# Redesigning a minibinder against a bacterial GFA family protein

A loop aspartate, ringed by binder side chains, is the landmark of this site on a bacterial GFA family protein. All structures here are models, and the effects on binding are computed from them, not measured.

Target: MSQLEGGCACGAVRYRLKSGPMFVHCCHCSDCQRQVGSAFVINALIETDRIEVLAGEIAPTAMPTDSGRPHLVYRCTGCGTTIWSDYGDRKVMSFLRATTLDDRAALSPDVHIFTRSKLPWVELPDGVRAYDVYYDMQKEWPAESLARREALLGPGR

Starting binder: QIASYSIDFRHQEELSQADTKEEAIEMLENFLKKGLITEEQFKILKAYLEKNPYTPYNFLQWIEKQ

That aspartate is the target's Asp66. The binder's first helix meets it and continues toward the target's Tyr87 and Arg90. The second helix covers target residues 65 to 69, and the fourth lies against the target's Tyr134. Every change below is made in the binder, and each round is compared with the best design so far.

## Round 1: Glu14 to Gln, Gln17 to His

When it comes to Glu14 to Gln with Gln17 to His, predicted binding stays about where it was. In the first helix, Gln14 keeps the hydrogen bonds to the target's Asp66 and Ser67 backbone but drops those to the Ser67 and Tyr87 side chains. Shedding a negative charge near Asp66 may compensate. His17 trades a side-chain hydrogen bond to the target's Arg90 for contact with Phe95. Neither change is kept.

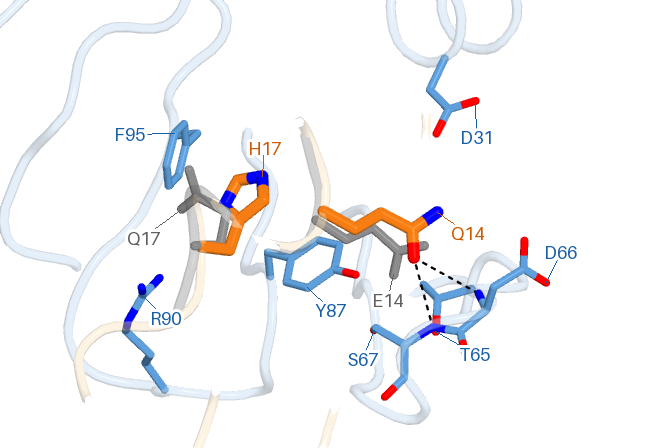
Glu14 to Gln and Gln17 to His near target Asp66, Ser67 and Arg90, with old side chains gray, new ones orange and target residues blue. Throughout, dashed lines are the polar contacts of just the one model drawn; only those that persist from model to model count as bonds in the text.

## Round 2: Arg10 to Lys, Glu14 to Phe

The predicted outcome of Arg10 to Lys with Glu14 to Phe is a large loss. Phe14 lies against the target's Asp66 loop but cannot accept hydrogen bonds from its backbone. Lys10, a helical turn away, loses the salt bridge to the target's Asp31. Both losses could matter.

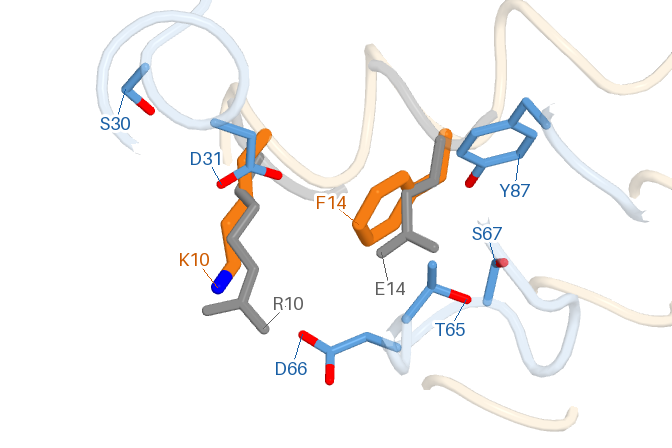
Arg10 to Lys and Glu14 to Phe beside target Asp31, Asp66 and Ser67.

## Round 3: Phe9 to Glu, Glu14 to Arg, Tyr57 to Leu

For the variant with Phe9 to Glu, Glu14 to Arg and Tyr57 to Leu, predicted affinity declines sharply. The model cannot place this binder reliably, so no new contacts can be read. Arginine probably suits backbone NH groups poorly, but the change also removes rings that touched the target's Arg116 and Tyr134.

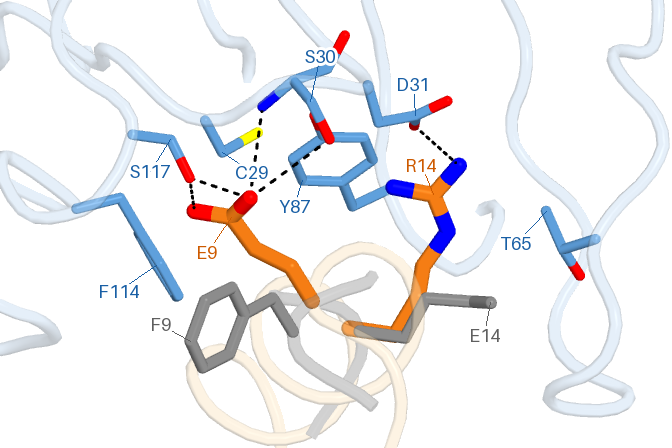
Phe9 to Glu and Glu14 to Arg with target Ser30, Thr65 and Tyr87.

## Round 4: Glu13 to Ile, Glu23 to Asp

So here's the deal with Glu13 to Ile and Glu23 to Asp: predicted binding is about the same. Ile13 still touches the target's Cys29 and Phe114, without putting an acid near Asp31. In the second helix, the shorter Asp23 keeps its salt bridge to the target's Arg69 but loses Arg157. The effects may cancel, and the starting design stays.

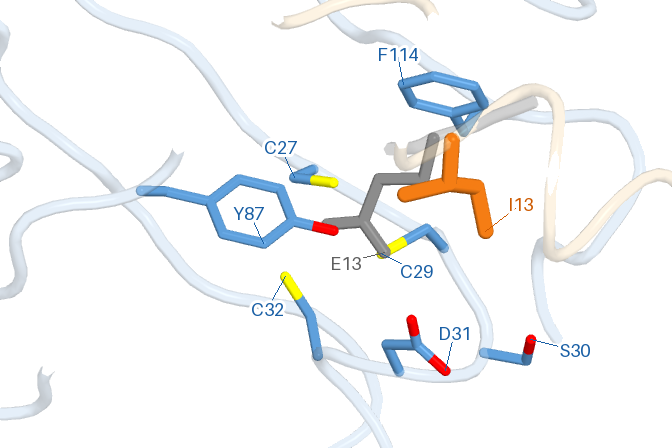
Glu13 to Ile among target Cys29, Asp31 and Phe114.

## Round 5: Glu14 to His, Ser16 to Thr

It would seem that Glu14 to His with Ser16 to Thr leaves predicted affinity lower. His14 hydrogen bonds to the target's Asp31 and Tyr87 but lets go of the Asp66 and Ser67 backbone, suggesting that polarity alone is not enough. Thr16 keeps serine's contacts with the target's Phe114 and Tyr134.

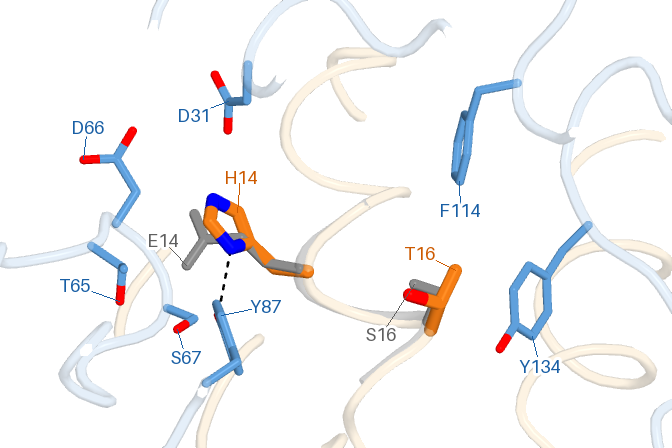
Glu14 to His and Ser16 to Thr near target Asp31, Tyr87 and Tyr134.

## Round 6: Glu14 to Val, Met27 to Asp

Under Glu14 to Val and Met27 to Asp, modelled affinity moves far downward. Valine is short and nonpolar, and all of position 14's hydrogen bonds vanish. Asp27 in the second helix gains a salt bridge to the target's Arg69, but the binder's Glu23 loses its own, so that gain looks like a mere swap.

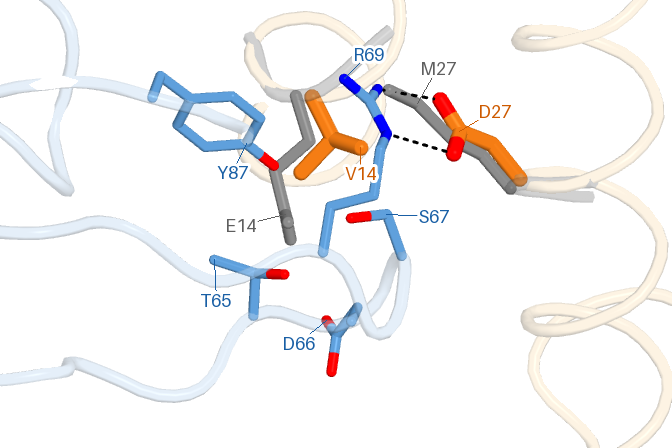
Glu14 to Val and Met27 to Asp beside target Ser67 and Arg69.

## Round 7: Phe9 to Asp, Gln12 to Asp

Now, with Phe9 to Asp and Gln12 to Asp, predicted binding gets better. Phe9 simply leaned on the target's Arg116. Asp9 forms a salt bridge with it, hydrogen bonds to the target's Ser30 and Ser117, and touches Cys29 and Phe114. Asp12 also pairs with Arg116, where glutamine hardly reached the target. Small acids seem well matched to this patch of positive charge and hydroxyls. Both are carried forward in the new best design so far.

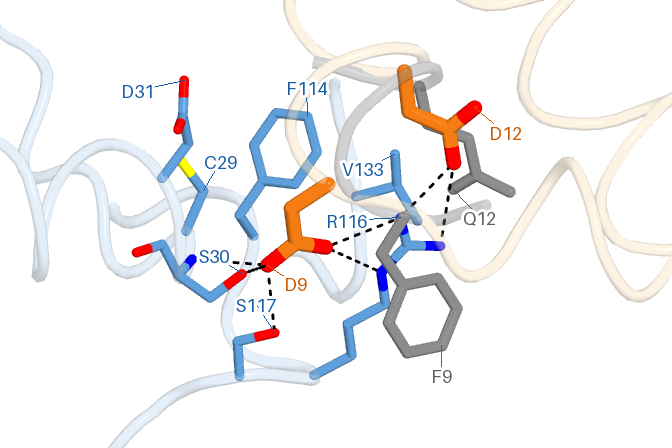
Phe9 to Asp and Gln12 to Asp around target Ser30, Arg116 and Ser117.

## Round 8: Ile7 to Val, Asp9 to Pro, Asp12 to Gln

The computed outcome of Ile7 to Val, Asp9 to Pro and Asp12 to Gln is a loss. Pro9 only grazes the target, and Gln12 offers the target's Arg116 a hydrogen bond in place of a salt bridge. Loop position 7 makes no lasting contact either way, so the missing acids are the likely cause.

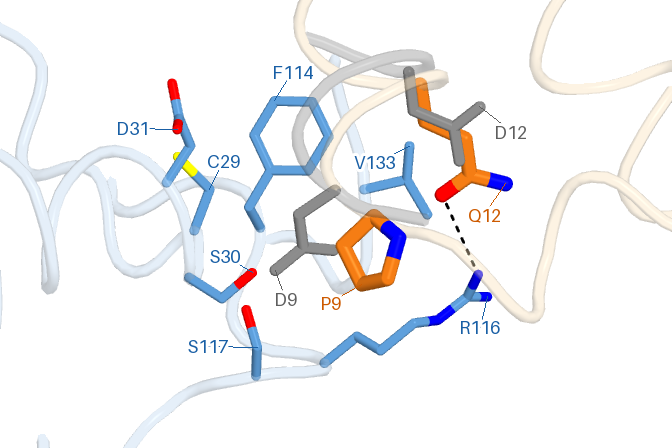
Asp9 to Pro and Asp12 to Gln near target Phe114 and Arg116.

## Round 9: Glu14 to Gln, Ser16 to Val, Leu36 to Gln

For Glu14 to Gln, Ser16 to Val and Leu36 to Gln, predicted affinity declines. Gln14 preserves the loop hydrogen bonds, Val16 still touches the target's Tyr134, and Gln36 still touches Asp66. The binder's Arg10 loses its salt bridge to the target's Asp31, but the changed residues' own contacts do not explain the drop.

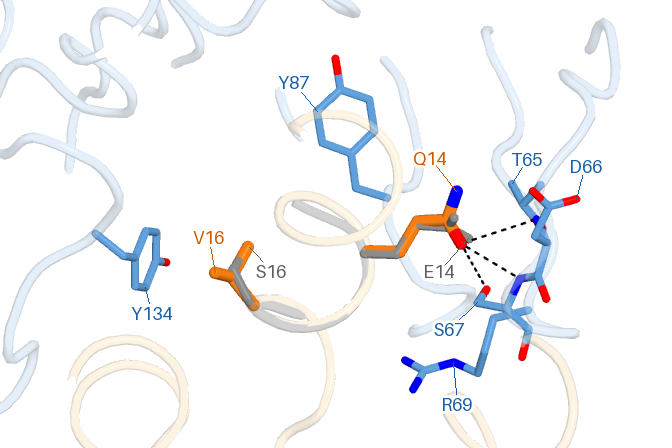
Glu14 to Gln and Ser16 to Val with target Asp66, Ser67 and Tyr134.

## Round 10: Ile7 to Leu, Ser16 to Asp

Here's the deal with Ile7 to Leu and Ser16 to Asp: this variant is predicted to bind worse. Leu7 just brushes the target's Arg116. Asp16 puts a charge against the target's Tyr134 with no salt bridge to repay it, and the binder's Leu60 loses contact with that ring. Either effect might contribute.

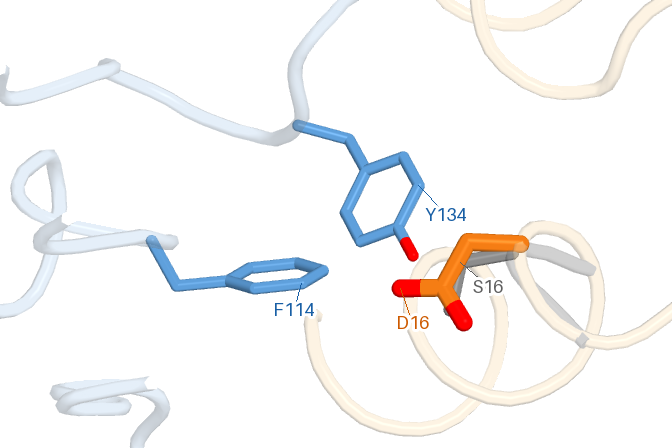
Ser16 to Asp beside target Phe114 and Tyr134.

## Round 11: Asp9 to Ala, Asp19 to Leu, Asn30 to Gln

It would seem that Asp9 to Ala, Asp19 to Leu and Asn30 to Gln leave expected affinity lower. Ala9 gives up the polar network around the target's Arg116. Leu19, in the loop after the first helix, touches the target's Leu153 but forfeits salt bridges to Arg90 and Arg149. Gln30 loses a hydrogen bond to the target's Ser67 backbone. The cost may be shared.

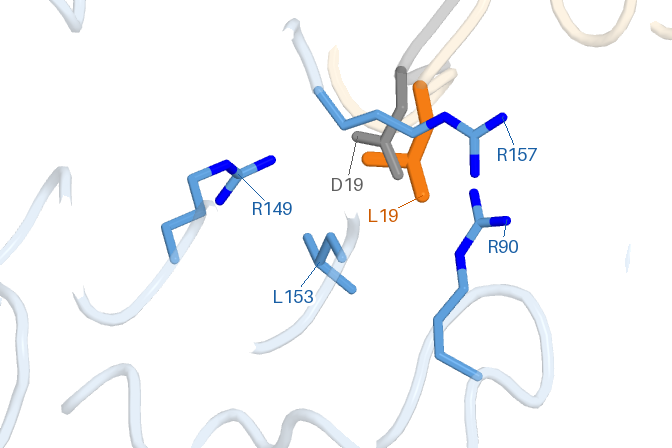
Asp19 to Leu among target Arg90, Arg149, Leu153 and Arg157.

## Round 12: Glu13 to Lys, Asp19 to Glu, Glu64 to Arg

Under Glu13 to Lys, Asp19 to Glu and Glu64 to Arg, predicted affinity hardly moves. Lys13 lies against the target's Cys27, Tyr87 and Phe114. Glu19 keeps its salt bridges and adds one to the target's Arg157. In the fourth helix, position 64 switches partners from the target's Arg116 to Asp132. Each charge seems to be accommodated, but none of the changes is kept.

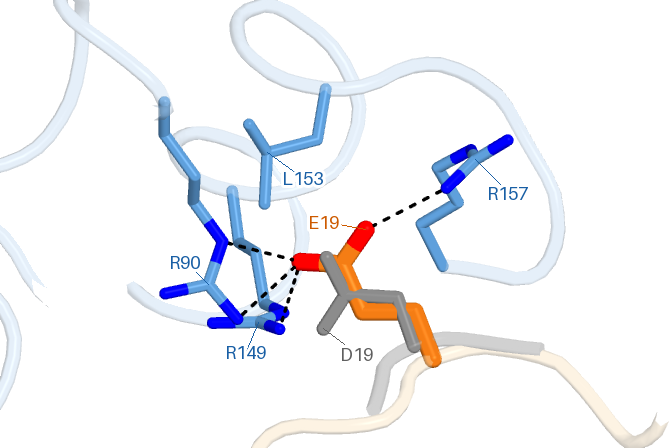
Asp19 to Glu facing target Arg90, Arg149 and Arg157.

## Round 13: Glu14 to Leu, Glu23 to Gly

When it comes to Glu14 to Leu with Glu23 to Gly, predicted binding gets much worse. Leu14 touches the target's Thr65 and Ser67 without hydrogen bonding. Gly23 abandons salt bridges to the target's Arg69 and Arg157, and glycine may also loosen the helix.

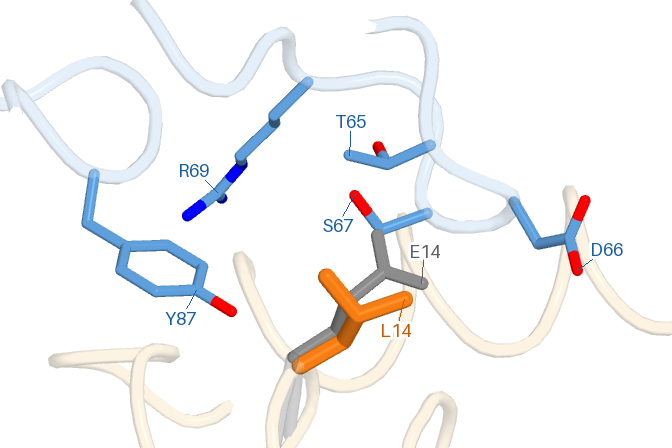
Glu14 to Leu against target Thr65, Asp66 and Ser67.

## Round 14: Thr20 to Val, Phe31 to Tyr

The modelled outcome of Thr20 to Val with Phe31 to Tyr is a large loss. Val20 drops a faint contact with the target's Arg157, while Tyr31 keeps Asp66 but loses Ser67. The binder shifts, and its Asp9 loses contacts with the target's Cys29, Ser30 and Phe114. Perhaps the added hydroxyl does not fit, though its effect is not isolated.

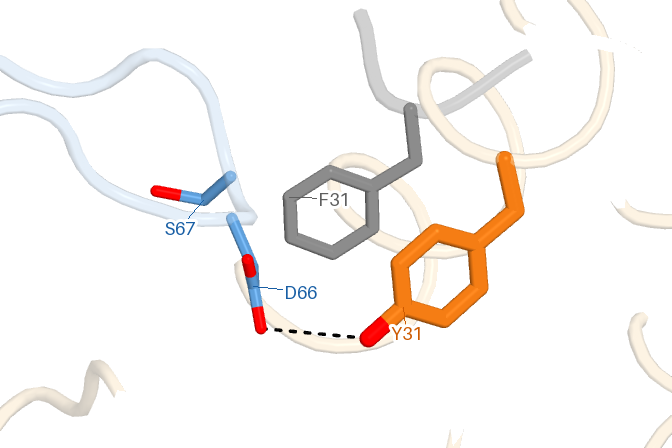
Phe31 to Tyr beside target Asp66 and Ser67.

## Round 15: Asp9 to Phe, Arg10 to His

For Asp9 to Phe with Arg10 to His, computed affinity declines. Phe9 touches the target's Ser117 but cannot replace aspartate's polar bonds. His10 trades the salt bridge to the target's Asp31 for hydrogen bonds to Asp31 and Asp66, while the binder's His11 loses Asp66. Even with Asp12 present, the original Asp9 and Arg10 pairing appears preferable.

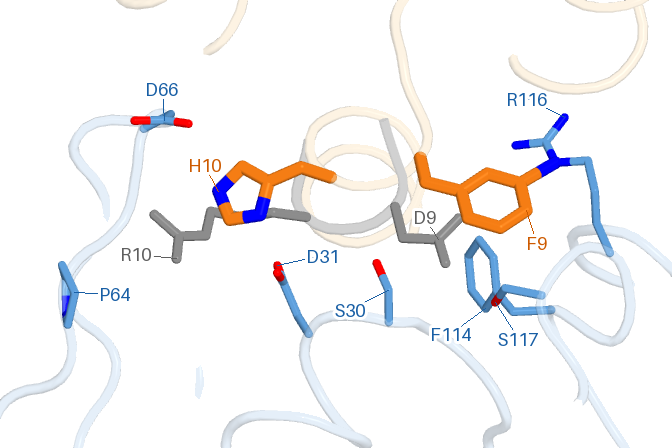
Asp9 to Phe and Arg10 to His near target Asp31, Asp66 and Arg116.

## Round 16: Ser6 to Glu, Glu13 to His, Glu64 to Lys

So here's the deal with Ser6 to Glu, Glu13 to His and Glu64 to Lys: predicted binding is better. His13 fits among the target's Cys29, Tyr87 and Phe114 and removes an acid near Asp31. Lys64 pairs with the target's Asp132 instead of Arg116, and Glu6 has no stable contact. Round 12 made similar charge changes without a gain, so the histidine's fit may matter, but credit cannot be assigned. All three are carried forward in the new best design so far.

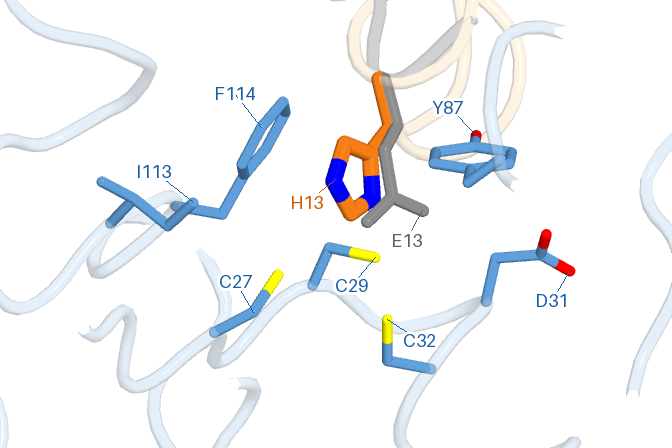
Glu13 to His among target Cys29, Asp31, Tyr87 and Phe114.

## Round 17: Ala3 to Ser, Gln17 to His, Thr20 to Ile

It would seem that Ala3 to Ser, Gln17 to His and Thr20 to Ile leave predicted affinity about where it was. His17 gives up side-chain hydrogen bonds to the target's Arg90 and Tyr134, but reaches Phe95 and bonds to Arg90 through the backbone. Ile20 rests on the target's Arg157, and Ser3 stays clear. This apparently even trade is not kept.

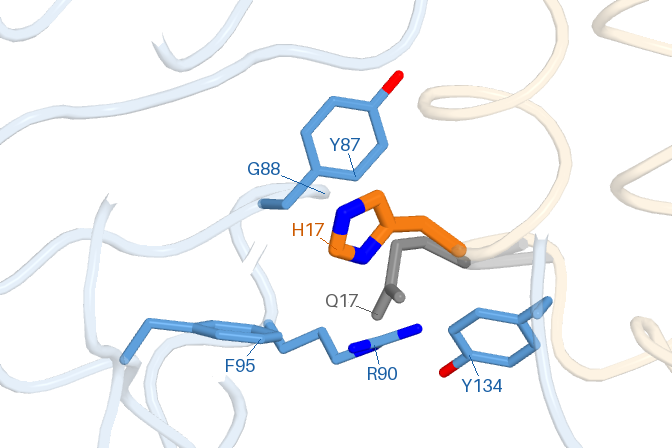
Gln17 to His near target Tyr87, Arg90, Phe95 and Tyr134.

## Round 18: Asp8 to Ala, Gln17 to His, Lys21 to Arg

Under Asp8 to Ala, Gln17 to His and Lys21 to Arg, expected affinity moves steeply downward. His17 makes the same contacts as in round 17, which casts suspicion on the other changes. Ala8 gains a backbone hydrogen bond to the target's Arg116, and position 21 remains off the interface. The binder's Asp19 loses its salt bridge to the target's Arg157, but the contacts hardly explain so large a drop.

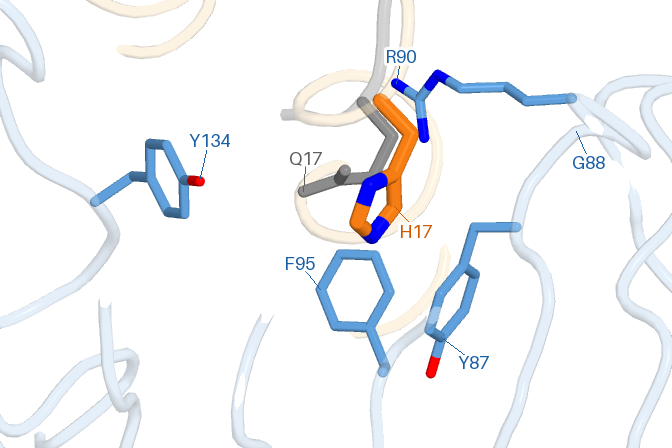
Gln17 to His with target Tyr87, Arg90 and Phe95.

## The resulting design

The overall best comes from round 16 and has a confidently modelled interface. It carries Ser6 to Glu, Phe9 to Asp, Gln12 to Asp, Glu13 to His and Glu64 to Lys, and is predicted to bind better than the start.

Final binder: QIASYEIDDRHDHELSQADTKEEAIEMLENFLKKGLITEEQFKILKAYLEKNPYTPYNFLQWIKKQ

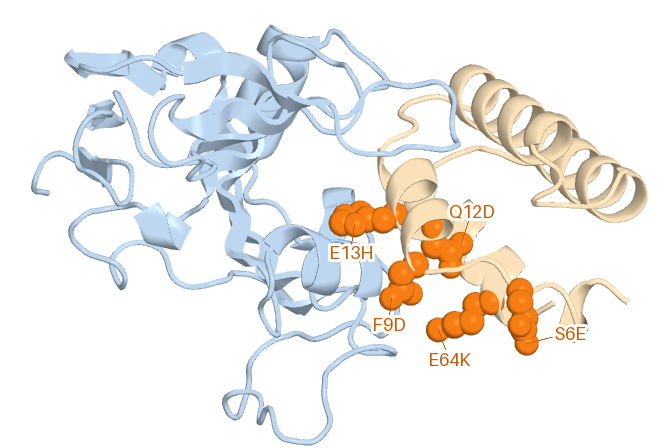
The final complex, with the target pale blue, the binder pale orange and side chains that differ from the start as orange spheres.

## What this target wants

The predictions favor a hydrogen bond acceptor at binder position 14 that reaches the target's Asp66 and Ser67 backbone. Glutamate serves despite the nearby like charge, and glutamine keeps those bonds without a demonstrated benefit. Every variant with a hydrophobic residue, histidine or arginine there fares worse.

They also favor aspartates at binder positions 9 and 12 for the target's Arg116, Arg10 facing its Asp31, and acids at 19 and 23 for its other arginines. The best design adds histidine at 13, against the target's aromatic rings, and lysine at 64, opposite its Asp132. Binder position 17 can take glutamine or histidine.

Because the changes came in groups, the warnings are tentative: keep the binder's Ser16, Phe31 and Asp8, and avoid trading its salt bridges and backbone hydrogen bonds for hydrophobic contact alone.